User: What are the target and the starting binder?

Advisor: The target is cytidine deaminase from Entomoplasmatales: MNLNKENVYIELKELRENAYTPYSNFRVSCVIYLKDGTKIKGVNVENAAYNPSICAERVALPQMIAQGYDKNDVELVALYTDSEGFGSPCGTCRQTLFELLFENQEVWVYNKNEFLGSFKVSDFLPLAFTNKNLNN

The starting design is a 92-residue minibinder: SEEQLRAIVEVARGLLPDLKIEEAEILTIEGVEVYVVRGRMLDEEGREIPVYEVDMVYNINGVREITPAIYMDIPYDEVLERVAEYIRRIQQ

Every structure and outcome here comes from prediction, and nothing is measured.

User: Where is the site?

Advisor: It includes the target's strands from Gly37 to Glu46, helical residues between Arg58 and Gln67, and nearby loops and helices. The starting binder has no reliable modelled pose.

User: What happens with Leu42 to Val, Glu44 to Met and Glu65 to Lys in the binder?

Advisor: This candidate is predicted to destabilize the complex. It shortens a side chain in strand 2, removes a loop charge and reverses a charge in strand 4. The pose stays uncertain, so contacts cannot explain the result.

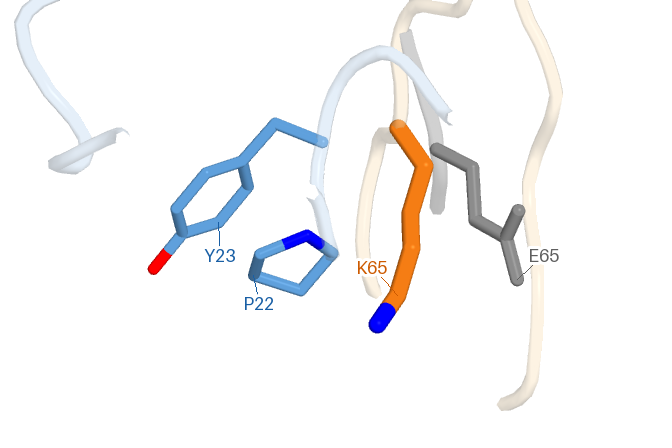
Glu65 to Lys with target Pro22 and Tyr23, the old binder overlaid on the new pose; close-ups show old side chains gray, new ones orange and target residues blue. Each close-up shows one of several predicted models, with close polar atoms joined by dashes; the description keeps to bonds found in a majority of the models.

User: And Gln4 to His, in helix 1?

Advisor: The swap is predicted to destabilize the complex. A ring replaces a flexible amide, with no trustworthy interface to interpret.

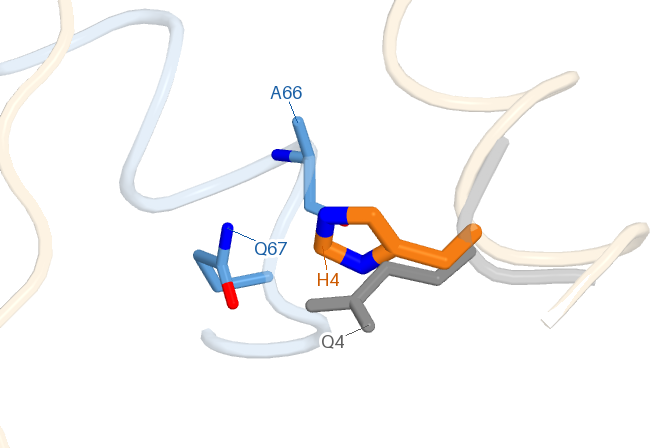
Gln4 to His with target Ala66 and Gln67, the old binder overlaid on the new pose.

User: What about Glu44 to Arg, Glu65 to Val and Ile70 to Leu?

Advisor: Together they are expected to destabilize the complex. The binder loses acidic groups and reshapes a strand 4 hydrophobe, but its placement remains unresolved.

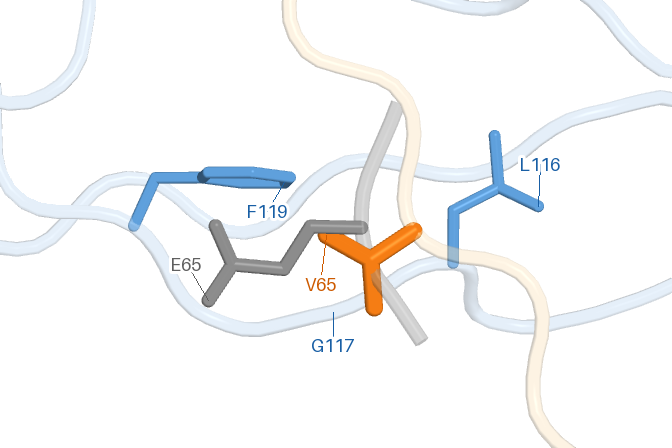
Glu65 to Val with target Leu116, Gly117 and Phe119, the old binder overlaid on the new pose.

User: Asp55 to Leu and Met56 to Gln in strand 3, with Arg89 to Lys in helix 2?

Advisor: Destabilization is predicted. Polar and nonpolar character trade places along the strand, though without a dependable pose the cause is unclear.

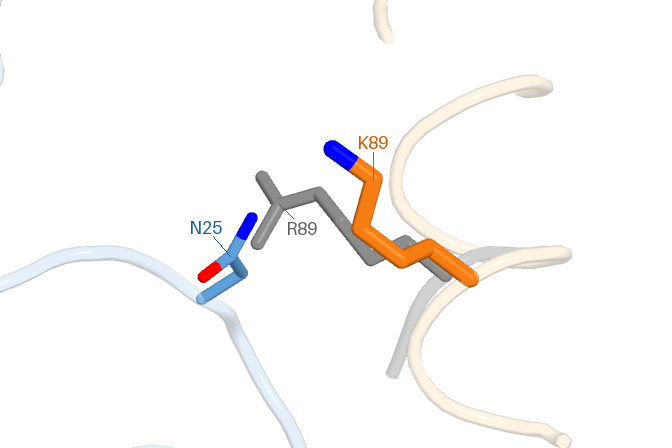
Arg89 to Lys with target Asn25, the old binder overlaid on the new pose.

User: How do Asp55 to Gln, Glu65 to Lys and Pro68 to Tyr fare?

Advisor: They are predicted to destabilize the complex. Strand 4 trades its proline for a large aromatic, and no clear docking arrangement emerges.

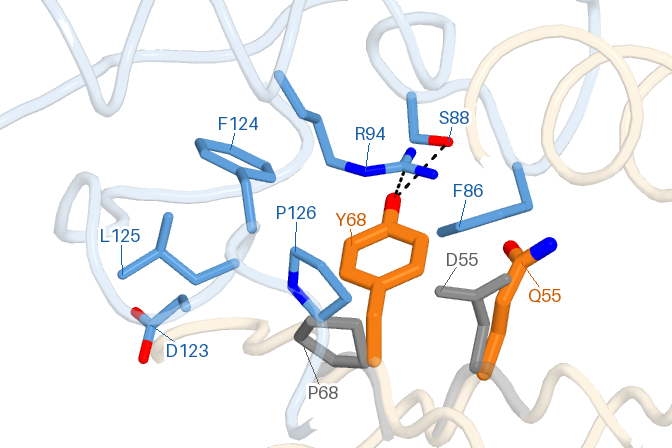
Pro68 to Tyr and Asp55 to Gln with target Phe86, Arg94 and Asp123 to Pro126, the old binder overlaid on the new pose.

User: Val63 to Asn, in strand 4?

Advisor: The models expect it to destabilize the complex. Asparagine generally suits strands less well than valine, but no reliable contacts support an explanation.

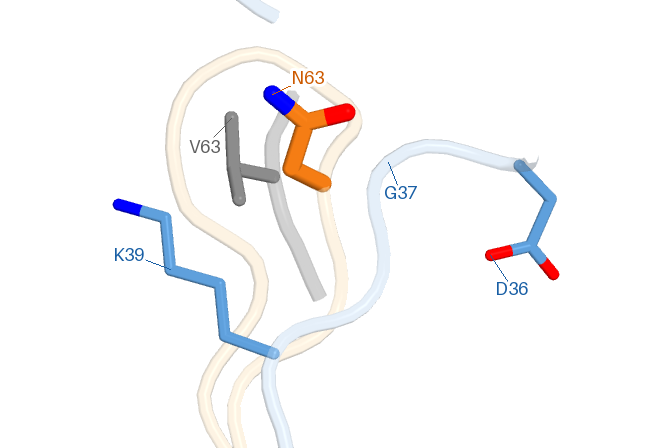
Val63 to Asn with target Asp36, Gly37 and Lys39.

User: Tyr58 to Trp, in strand 3?

Advisor: The larger ring is predicted to destabilize the complex. The pose is still unsettled, and the starting sequence remains the best design so far.

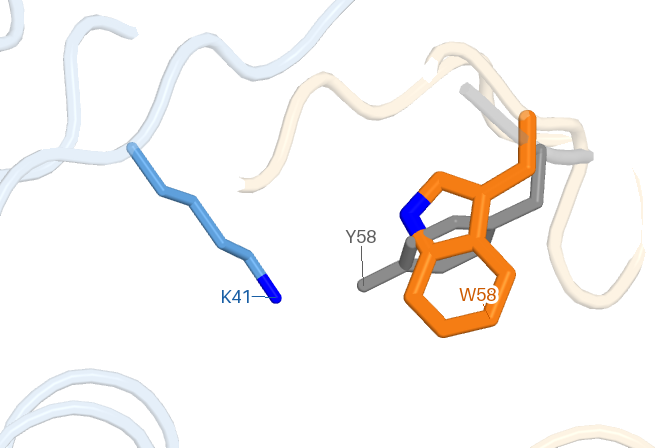
Tyr58 to Trp with target Lys41.

User: Leu16 to Phe, in the loop after helix 1?

Advisor: This swap is predicted to stabilize the complex. A credible pose appears, with Phe16 against target Ile54 and the binder's Leu15 against target Ile54 and Val59. The broad ring plausibly covers this nonpolar patch better than leucine. Phe16 is carried forward.

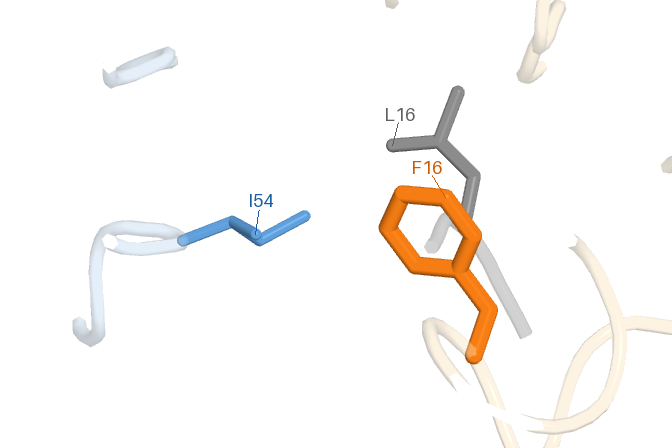
Leu16 to Phe with target Ile54.

User: What does Leu15 to Tyr do next door?

Advisor: It is predicted to destabilize the complex. Leucine rests on target Ile54 and Val59, whereas tyrosine leaves the pose uncertain. Its bulkier ring may fit poorly there.

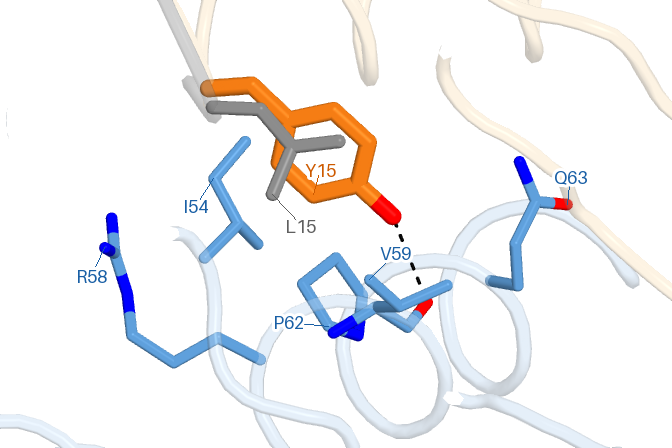
Leu15 to Tyr with target Ile54, Arg58, Val59, Pro62 and Gln63.

User: And Leu15 to Phe, Phe16 to Pro and Asp43 to Glu?

Advisor: A large destabilization is predicted. The pose becomes unreliable, so the packing on target Ile54 and Val59 no longer holds, nor does Asp43's faint contact with target Ala49. Losing the Phe16 ring could contribute, but the swaps cannot be separated.

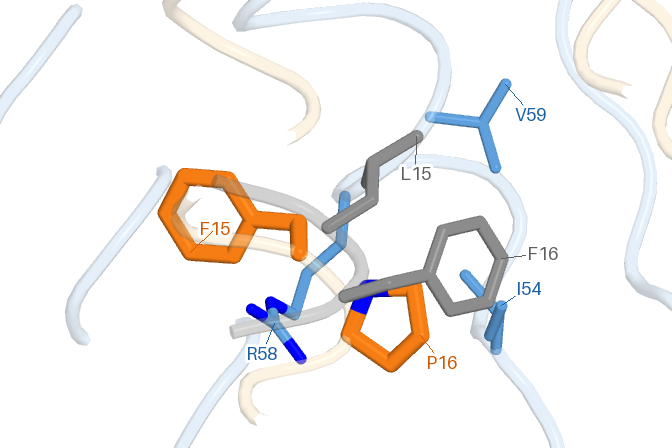
Leu15 to Phe and Phe16 to Pro with target Ile54, Arg58 and Val59, overlaid on the earlier design's pose.

User: Pro68 to Thr, in strand 4?

Advisor: This one is predicted to stabilize the complex greatly. Proline lies against target Lys41, Gly42 and Val59. Threonine keeps the Val59 contact, hydrogen bonds to target Gln63, and pairs its backbone with that of target Lys41 and Val43.

Proline lacks a backbone NH, so replacing it probably lets the binder's strand extend the target's sheet, and threonine's branched shape suits strands. Elsewhere, binder Tyr71 gains a hydrogen bond to target Asn18. The best design so far now carries Phe16 and Thr68.

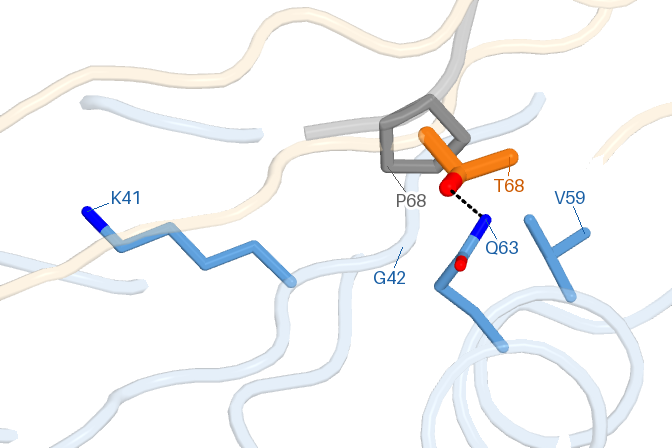
Pro68 to Thr with target Lys41, Gly42, Val59 and Gln63.

User: What about Leu15 to Asp, Asp43 to Tyr and Ala69 to Trp?

Advisor: The combination is predicted to destabilize the complex severely. Leu15 packs on target Arg58, which Asp15 only grazes. Position 43 trades target Tyr50 for packing and hydrogen bonds with Asn47 and Ala49. Trp69, like alanine, hardly reaches target Asn18 and Val43. Binder Thr68 loses its backbone bond to target Val43, so weaker strand pairing may outweigh the gains.

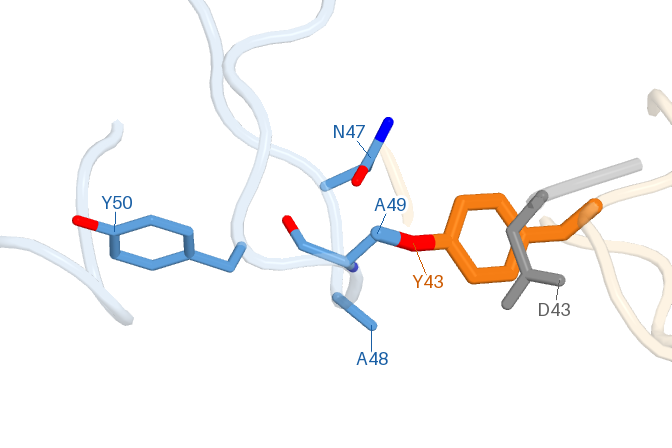
Asp43 to Tyr with target Asn47, Ala48, Ala49 and Tyr50.

User: Glu65 to Pro?

Advisor: The prediction is that it strongly destabilizes the complex. Glu65 forms salt bridges with target Lys39 and Lys41, despite lying near target Glu11. With proline, the pose is no longer credible. It removes the charge and probably distorts the pairing strand.

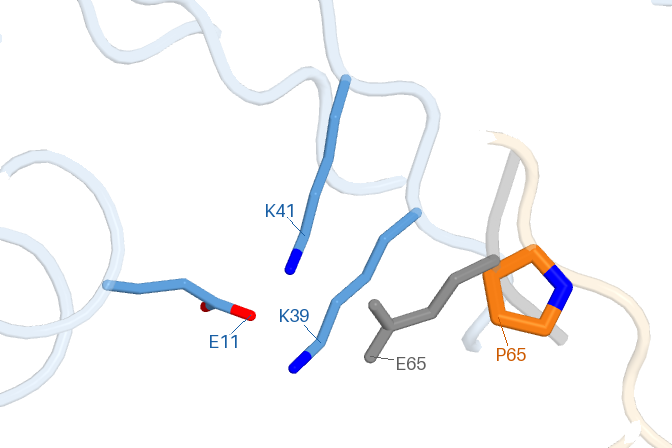
Glu65 to Pro with target Glu11, Lys39 and Lys41, overlaid on the earlier design's pose.

User: Arg64 to Tyr?

Advisor: Tyrosine here is predicted to destabilize the complex considerably. It keeps the backbone bond to target Lys39 but loses arginine's packing on target Thr38 and hydrogen bond to Gln67. Binder Thr68 also stops pairing with target Val43. Arginine's long, flexible side chain may help hold the strand in place.

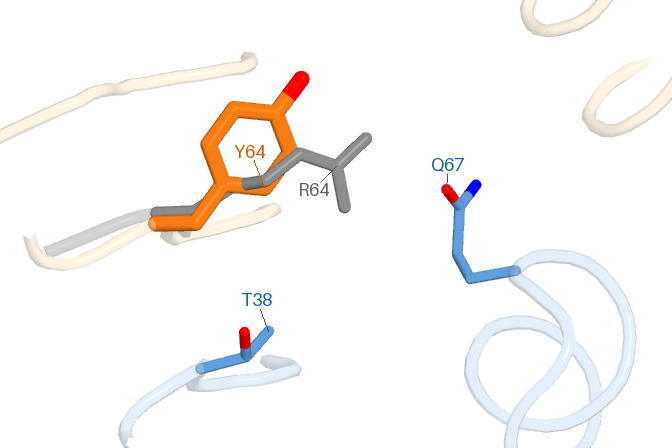
Arg64 to Tyr with target Thr38 and Gln67.

User: Ala69 to Arg?

Advisor: The complex is predicted to be heavily destabilized. Alanine only brushes target Asn18 and Val43, while arginine packs on Asn18 and the binder shifts. Binder Asp43 and Ile49 leave target Tyr50, and binder Asp55 loses its hydrogen bond to target Gln63. There may be little room for a large residue here.

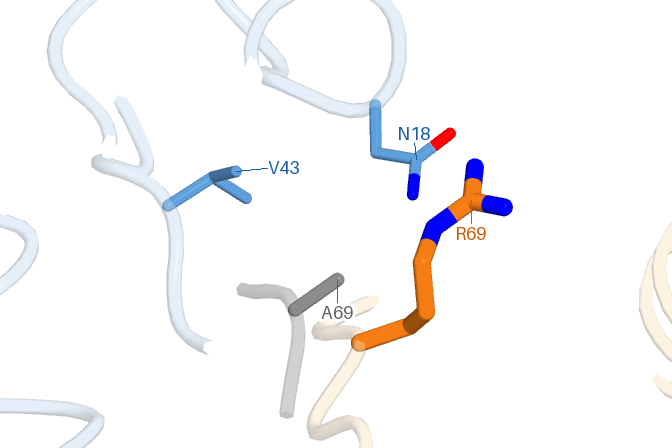
Ala69 to Arg with target Asn18 and Val43.

User: Thr68 to Asp?

Advisor: Aspartate is predicted to destabilize the complex. It still touches target Val59, hydrogen bonds to Gln63 and pairs with Lys41, but the backbone bond to Val43 goes. A poor strand former that puts charge beside a valine probably suits this spot less than threonine.

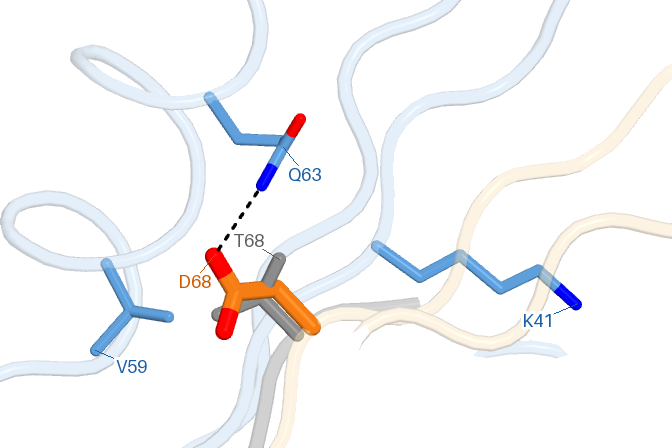
Thr68 to Asp with target Lys41, Val59 and Gln63.

User: Gln4 to Leu, Leu15 to Glu and Tyr71 to Phe?

Advisor: These swaps are predicted to stabilize the complex, and they are kept. Position 4 goes from hydrogen bonding with target Gln67 to packing against it. Where Leu15 packs on target Arg58, Glu15 makes a hydrogen bond to it involving the backbone and rests on target Pro62, though near the like-charged Glu99. Position 71 gives up its hydrogen bond to target Asn18 and settles on Val45.

The pose shifts, bringing binder Val11 onto target Ala66 and binder Phe16 onto target Arg58, while binder Thr68 loses its hydrogen bond to target Gln63. Better nonpolar packing may explain the gain, but no single swap can take the credit.

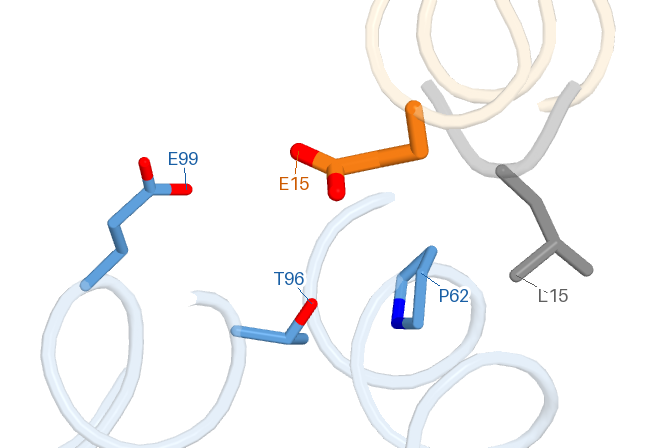
Leu15 to Glu with target Pro62, Thr96 and Glu99, the old binder overlaid on the new pose.

User: Which design is best overall?

Advisor: The one with Leu4, Glu15, Phe16, Thr68 and Phe71, which is predicted to form a far more stable complex than the start, with a confident interface: SEELLRAIVEVARGEFPDLKIEEAEILTIEGVEVYVVRGRMLDEEGREIPVYEVDMVYNINGVREITTAIFMDIPYDEVLERVAEYIRRIQQ

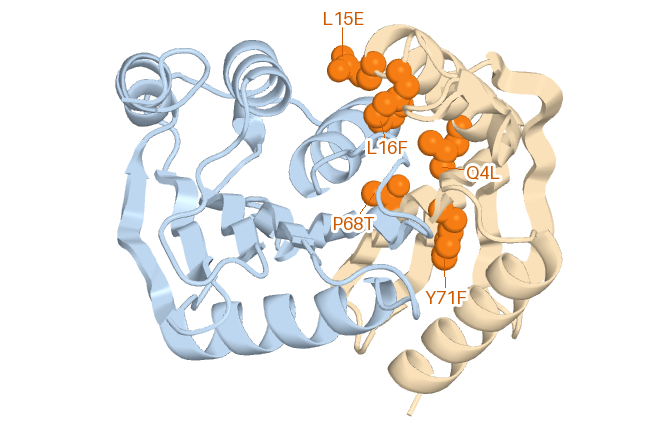
The whole final complex, with the target pale blue, the binder pale orange and side chains that differ from the start as orange spheres.

User: So what does this target want from a binder?

Advisor: The predictions favor a strand that pairs with the target's backbone from Lys39 to Asn47, here through binder residues 64, 66, 68, 70 and 72. Along it, they favor arginine at 64 reaching target Gln67, glutamate at 65 facing the target's lysines, threonine at 68 and a small residue at 69.

They also favor phenylalanine at binder position 16, on target Ile54. Nonpolar Val11, Ile66, Ile70 and Met72 add packing in the model, and binder Glu53 and Asp55 hydrogen bond to target Gln63, though their individual contributions are not isolated. Leu4, Glu15 and Phe71 are supported only as a group.

The predictions argue against proline in the pairing strand, tyrosine at 64, aspartate at 68, bulk at 69 and aromatic rings at 15.